# Designing a minibinder against a Mucor zinc-binding domain protein

The target is a reverse transcriptase zinc-binding domain-containing protein from Mucor.

Target sequence: MQSLDTLDVGRHFNNNISKKQWTAFYKNDMHYSARNLWYRMLHQQSPNKLALFQRHLPNLESDHCDLCNEVEDAKHLLISCAHKIDVWNSTFNEFLSYPKNADPRLVYNNIMLLKLERYLIYSYYMQFTIYDFFATIMRMIWRNHFQQLYNYIPFDPSVVCRQIRAELIRLSNLRKL

Starting binder: MRLLDRLKEAFPNVSKKDLEYAAEFFRLFMDEDDESPVEGFIKFLKKFSKDQLKRLIKIFKEFLEN

The two are predicted to dock like this:
Amino acid sequence: MQSLDTLDVGRHFNNNISKKQWTAFYKNDMHYSARNLWYRMLHQQSPNKLALFQRHLPNLESDHCDLCNEVEDAKHLLISCAHKIDVWNSTFNEFLSYPKNADPRLVYNNIMLLKLERYLIYSYYMQFTIYDFFATIMRMIWRNHFQQLYNYIPFDPSVVCRQIRAELIRLSNLRKL
Amino acid sequence: MRLLDRLKEAFPNVSKKDLEYAAEFFRLFMDEDDESPVEGFIKFLKKFSKDQLKRLIKIFKEFLEN
């Protein structure tokens, strides 16, 4: 596993992410698997169907999403698939105080550029950070996408949203201490 | 039981090094303590012939080396 010690100061300056933003990314606590996932997404290195199809993954017959039959690149897998849009919309409606009616289609760019300051969460009952918020959403979407592909458990946006809420409550309680 | 141990049990005829690549790949994106996705990953890997699994592990290595 690549450690944080292999991420030197100058490695990612050409990706429009500042040293200060990288420091904030690593300084904020989040579940280790969400940090790993987010790090790989920032480097455009997710194992989405487009990436796997181009590498000739055995028994993979197309680069199309099994849920909606659009090409499954990283953005589609995480956000622009209709089933994933539903998760983002519902989670934004529950937890974001600003912006009202946030557009999930813009979220990918903001996540990939670490431009998180434009999002405000309700904080009077929750101690989790904006990093916890996005990390948890991405982690649960990814987990449930995997479950649909490999355990044949249907991707159900309402189930995913309940998992996100449960984890954010857990993190809020952990952070209070 | 650790993911690597489960992979060794499920794939006794695959080298430990190759199974380490598979375990490391899974940990890039998933929680190895999450039982259901781990079971799904093992089921997924079992669908492949020995030759296909070697090709798959080569792909895993590419993701690990970036």

All structures and binding effects described here are computed, not measured.

## Polar contacts at the rim

Q: In round 1, what does Glu32Pro + Glu62Asp do? Binder Glu32, in a loop, hydrogen-bonds through its backbone to target Tyr32, and Glu62, in helix 4, forms a salt bridge with target Arg55.

A: Predicted affinity is much lower, so the start remains the working design. Neither new residue keeps a stable contact, and helix 2 loses backbone hydrogen bonds to target Asn36 and Leu37. Proline restricts the backbone and aspartate has a shorter reach, so either could be responsible.

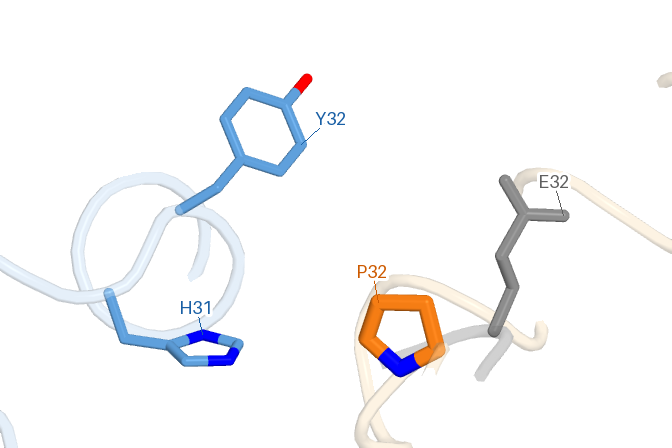
Glu32Pro beside target His31 and Tyr32, with the old side chain gray, the new one orange and target residues blue. Dashes in these pictures mark polar contacts in a single prediction; the description keeps to bonds found in a majority of the models.

Q: Round 2 tries Ser36Glu in helix 3, where the binder's serine hydrogen-bonds to target Gln147 and Asn151. How does it fare?

A: The mutation is computed to be unfavorable and is dropped. Glu36 forms a salt bridge with target Arg143, but the serine's hydrogen bonds vanish. In this setting, the charge pair apparently does not repay their loss.

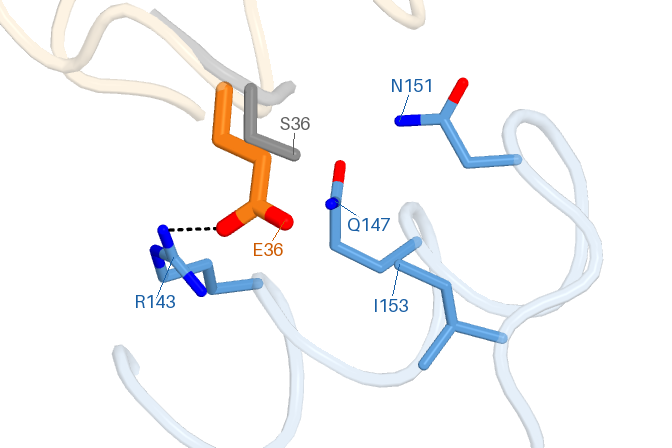
Ser36Glu with target Arg143, Gln147 and Asn151.

Q: Binder Gln52, in helix 4, rests on target Pro58 and hydrogen-bonds to Asn59. What follows from Gln52Tyr in round 3?

A: This variant is a far poorer predicted binder and is set aside. Tyrosine keeps the Pro58 contact but loses the hydrogen bond, and packing against target Trp142, Phe146 and Gln45 diminishes elsewhere. The bulky ring may shift how the binder sits.

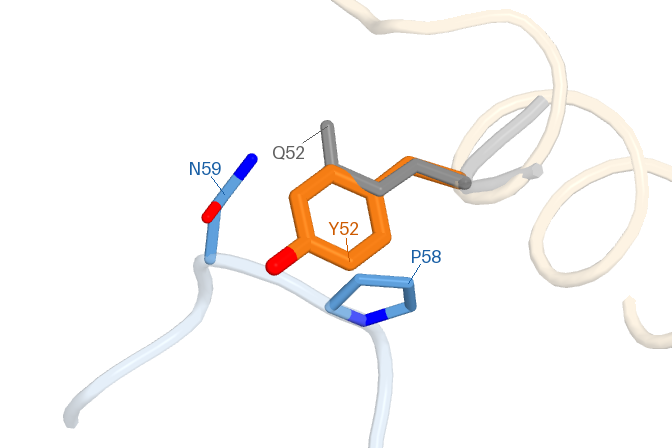
Gln52Tyr with target Pro58 and Asn59.

## Nonpolar contacts near target Pro47 and Leu57

Q: Round 4 makes Phe63Asn in helix 4. The binder's ring lies against target Gln45, Ser46, Pro47, Leu52 and Arg55, and its backbone hydrogen-bonds to Arg40. What is the effect?

A: Predicted affinity falls sharply, and the mutation is rejected. The model can no longer place the binder reliably. A small polar amide probably cannot replace the ring's broad packing surface.

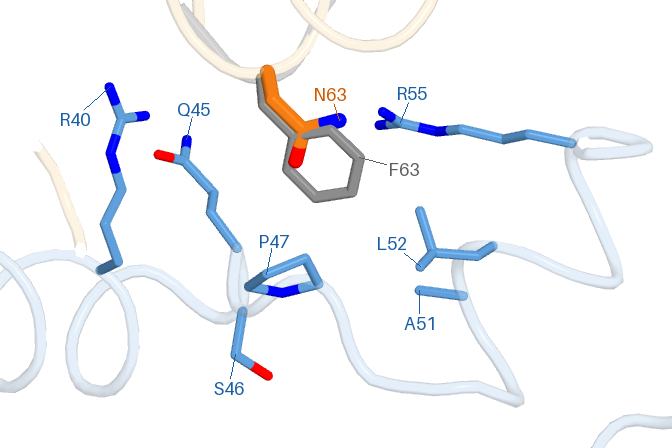
Phe63Asn among target Gln45, Ser46, Pro47, Leu52 and Arg55.

Q: What about Glu24Arg + Leu56Lys in round 5? Binder Glu24, in helix 2, has no lasting target contact, while Leu56, in helix 4, touches target Leu57.

A: The pair is computed to be strongly unfavorable and is discarded. No dependable binding arrangement emerges. Lysine may spoil a hydrophobic contact, or the added positive charge may suit this arginine-rich surface badly; the two mutations cannot be separated.

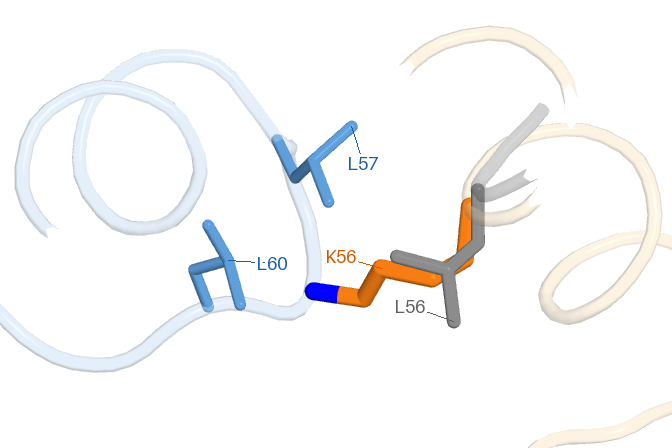
Leu56Lys near target Leu57 and Leu60.

Q: Binder Phe29, in helix 2, sits among target Leu37, Arg40, Pro47 and Trp142. How does Phe29Glu perform in round 6?

A: It gives a much poorer predicted binder and is not kept. Glu29 still touches Pro47 but shifts toward target Phe146 and Tyr150, and neighboring backbone hydrogen bonds to target Asn36 and Leu37 disappear. This largely nonpolar pocket likely prefers a ring to a carboxylate.

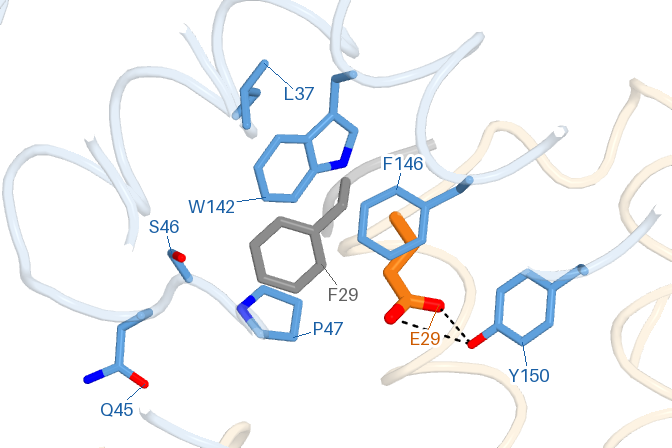
Phe29Glu with target Leu37, Pro47, Trp142, Phe146 and Tyr150.

## From helix 2 to the start of helix 3

Q: Round 7 introduces Pro37Ala in helix 3, where the binder's proline meets target Arg143, Phe146 and Gln147. What happens?

A: Predicted affinity is far lower, and the working design stands. Alanine only grazes Gln147, and helix 2 again loses its backbone hydrogen bonds. The methyl group seems too small to fill this site.

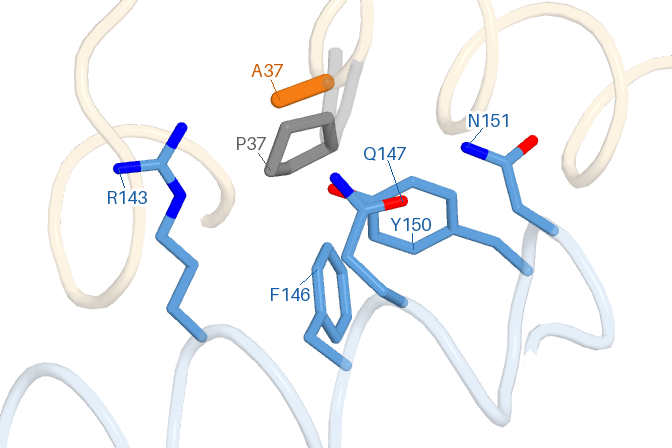
Pro37Ala facing target Arg143, Phe146 and Gln147.

Q: Binder Leu28, in helix 2, leans on target Arg40 and shares a backbone hydrogen bond with target Leu37. What does Leu28Gln do in round 8?

A: Predicted affinity is about the same, so leucine stays. Glutamine preserves the backbone bond, touches target Asn36 and hydrogen-bonds to Arg40. Polar and nonpolar contacts appear to trade evenly here.

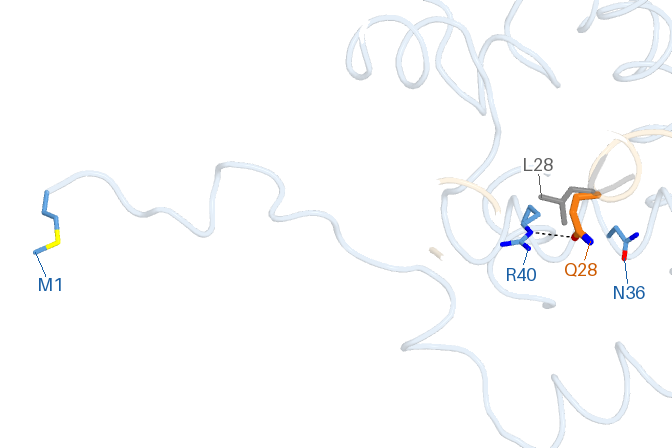
Leu28Gln beside target Asn36 and Arg40.

Q: Round 9 tests Met30Phe in the loop after helix 2. The binder's methionine contacts target Trp142, Arg143 and Phe146. What is the result?

A: The mutation is computed to be highly unfavorable and is dropped. The ring leaves Trp142 and extends toward target Gln147 and Tyr150, while helix 2 loses its hold on target Asn36 and Leu37. With these neighbors, the rigid ring may fit only by displacing the binder.

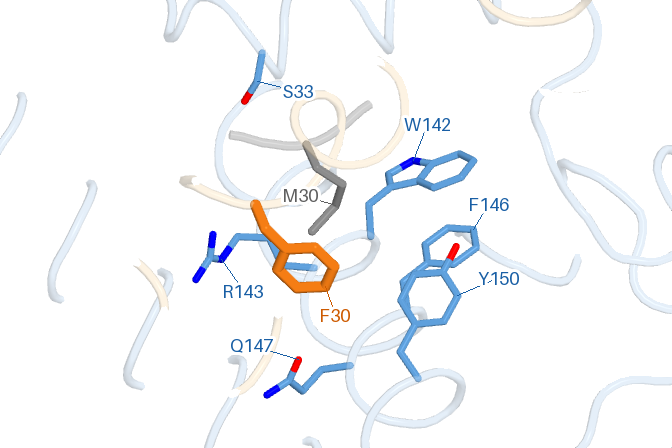
Met30Phe with target Trp142, Arg143, Phe146, Gln147 and Tyr150.

Q: Binder Pro37 still lies against target Arg143, Phe146 and Gln147. How does Pro37Leu fare in round 10?

A: The variant is a better predicted binder and becomes the working design. Leucine touches the same residues, while binder Met30 moves from target Trp142 and Arg143 toward Tyr150, which binder Phe41 also reaches. The binder's Phe29 backbone gains a hydrogen bond to Trp142. Together with the alanine result, this suggests that position 37 rewards nonpolar bulk.

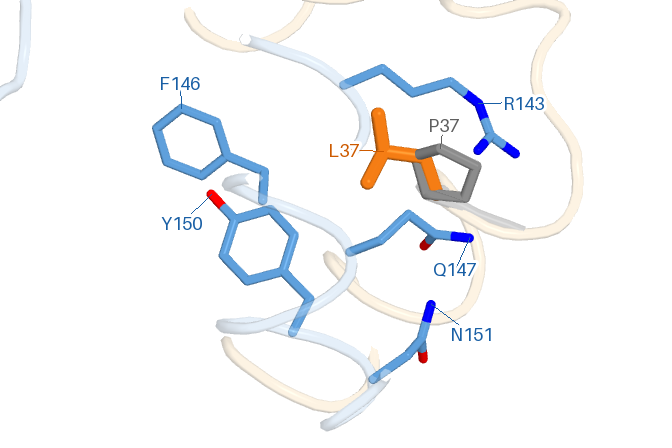
Pro37Leu facing target Arg143, Phe146, Gln147 and Tyr150.

Q: Round 11 repeats Ser36Glu, now beside binder Leu37. The serine hydrogen-bonds to target Gln147 and, through its backbone, to Asn151. What happens?

A: Predicted affinity is essentially unchanged, and serine is retained. Glu36 pairs with target Arg143 while keeping both hydrogen bonds, which may explain why the penalty of round 2 is gone.

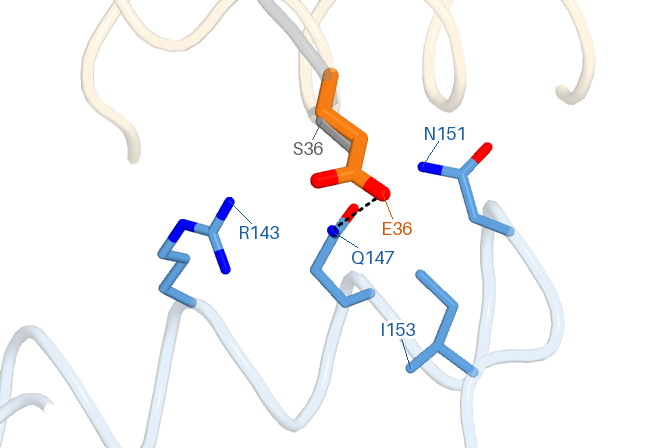
Ser36Glu with target Arg143, Gln147 and Asn151.

Q: Binder Met30 now rests on target Phe146 and Tyr150. What does Met30Phe do in round 12?

A: Predicted affinity is higher, and Phe30 joins Leu37 in the working design. The ring keeps both contacts and adds target Trp142. Only Leu37 distinguishes this variant from that of round 9, so it probably repositions the loop to let the ring settle among the target's aromatics.

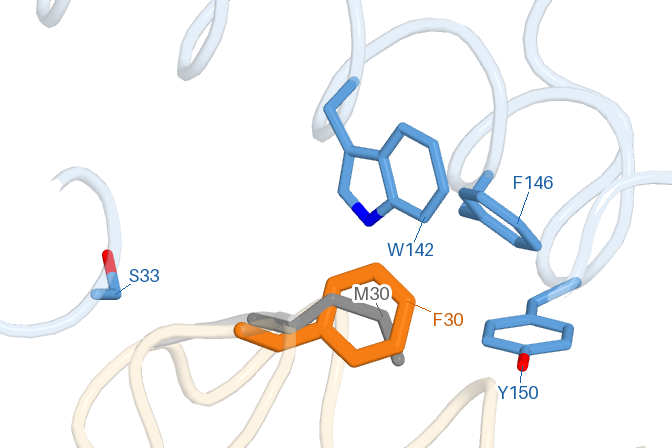
Met30Phe among target Trp142, Phe146 and Tyr150.

## Beside target Pro58

Q: In round 13, binder Arg55, in helix 4, lies against target Pro58. What comes of Arg55Trp?

A: The mutation is computed to be roughly neutral and is not adopted. Tryptophan stays on Pro58 and hydrogen-bonds to the backbone of target Arg55 and His56, but binder Gln52 loses its bond to target Asn59. Gain and loss may cancel.

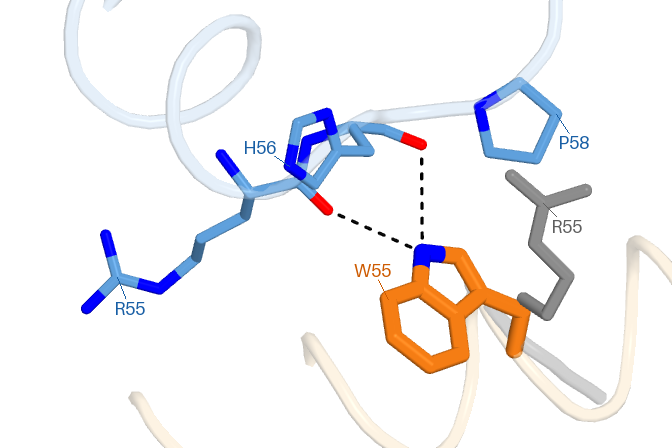
Binder Arg55Trp with target Arg55, His56 and Pro58.

Q: Binder Phe48, in the loop before helix 4, also touches target Pro58. What does Phe48Thr do in round 14?

A: Predicted affinity hardly moves, so phenylalanine remains. Threonine only brushes Pro58 and Asn59, while binder Leu56 now reaches Pro58, perhaps compensating for the missing ring.

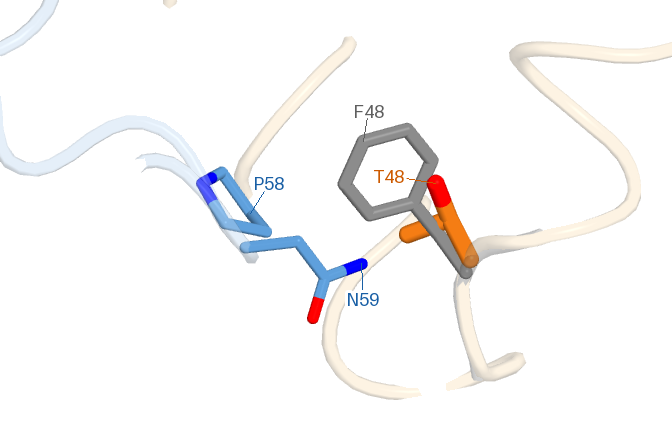
Phe48Thr near target Pro58 and Asn59.

## Facing target Arg40 and Arg143

Q: Round 15 combines Phe29Tyr + Ser36Glu. Binder Phe29 contacts target Arg40, Ser46, Pro47 and Trp142, and Ser36 hydrogen-bonds to target Gln147 and Asn151. How does the pair perform?

A: It is computed to be favorable, and both mutations are kept. Tyr29 retains aromatic packing and adds hydrogen bonds to Arg40 and the backbone of target Gln45. Glu36 keeps the serine's bonds and adds the Arg143 salt bridge. Round 11 hints that tyrosine matters more, but neither mutation is tested alone alongside Phe30, so the credit stays with the pair.

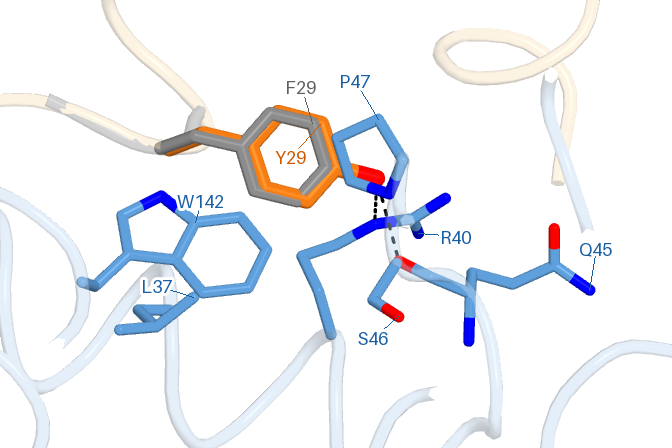
Phe29Tyr with target Arg40, Gln45, Pro47 and Trp142.

## What this target wants

The best design carries Phe29Tyr + Met30Phe + Ser36Glu + Pro37Leu. It is a far better predicted binder than the start, with a confidently modelled interface.

Final binder: MRLLDRLKEAFPNVSKKDLEYAAEFFRLYFDEDDEELVEGFIKFLKKFSKDQLKRLIKIFKEFLEN

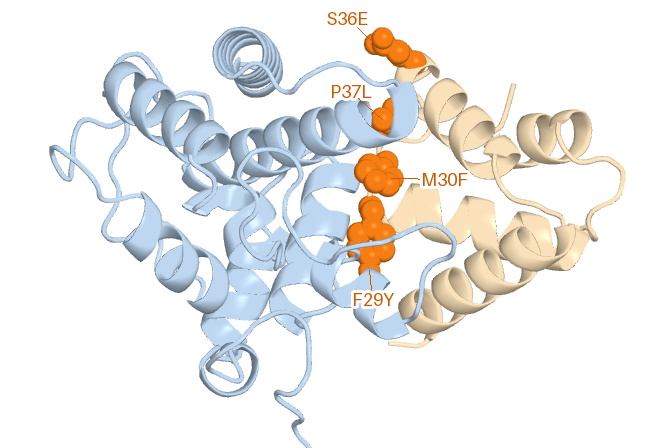
The final complex, with the target pale blue, the binder pale orange and side chains that differ from the start as orange spheres.

The predictions favor nonpolar coverage of target Trp142, Phe146 and Tyr150, with leucine at binder position 37 and, once that is present, phenylalanine at 30. They also favor aromatic rings at binder positions 29 and 63, near target Pro47. Tyrosine at 29 adds hydrogen bonds and does well together with glutamate at 36, which reaches target Arg143 and is tolerated when its bonds to Gln147 and Asn151 survive.

At the rim, the predictions favor keeping binder Gln52 over tyrosine, while positions 28, 48 and 55 accept the replacements tried. They disfavor small polar or charged substitutes for the rings at 29 and 63, alanine at 37, and the pairs Glu32Pro + Glu62Asp and Glu24Arg + Leu56Lys. They also caution against judging positions 30 and 36 without regard to the residue at 37.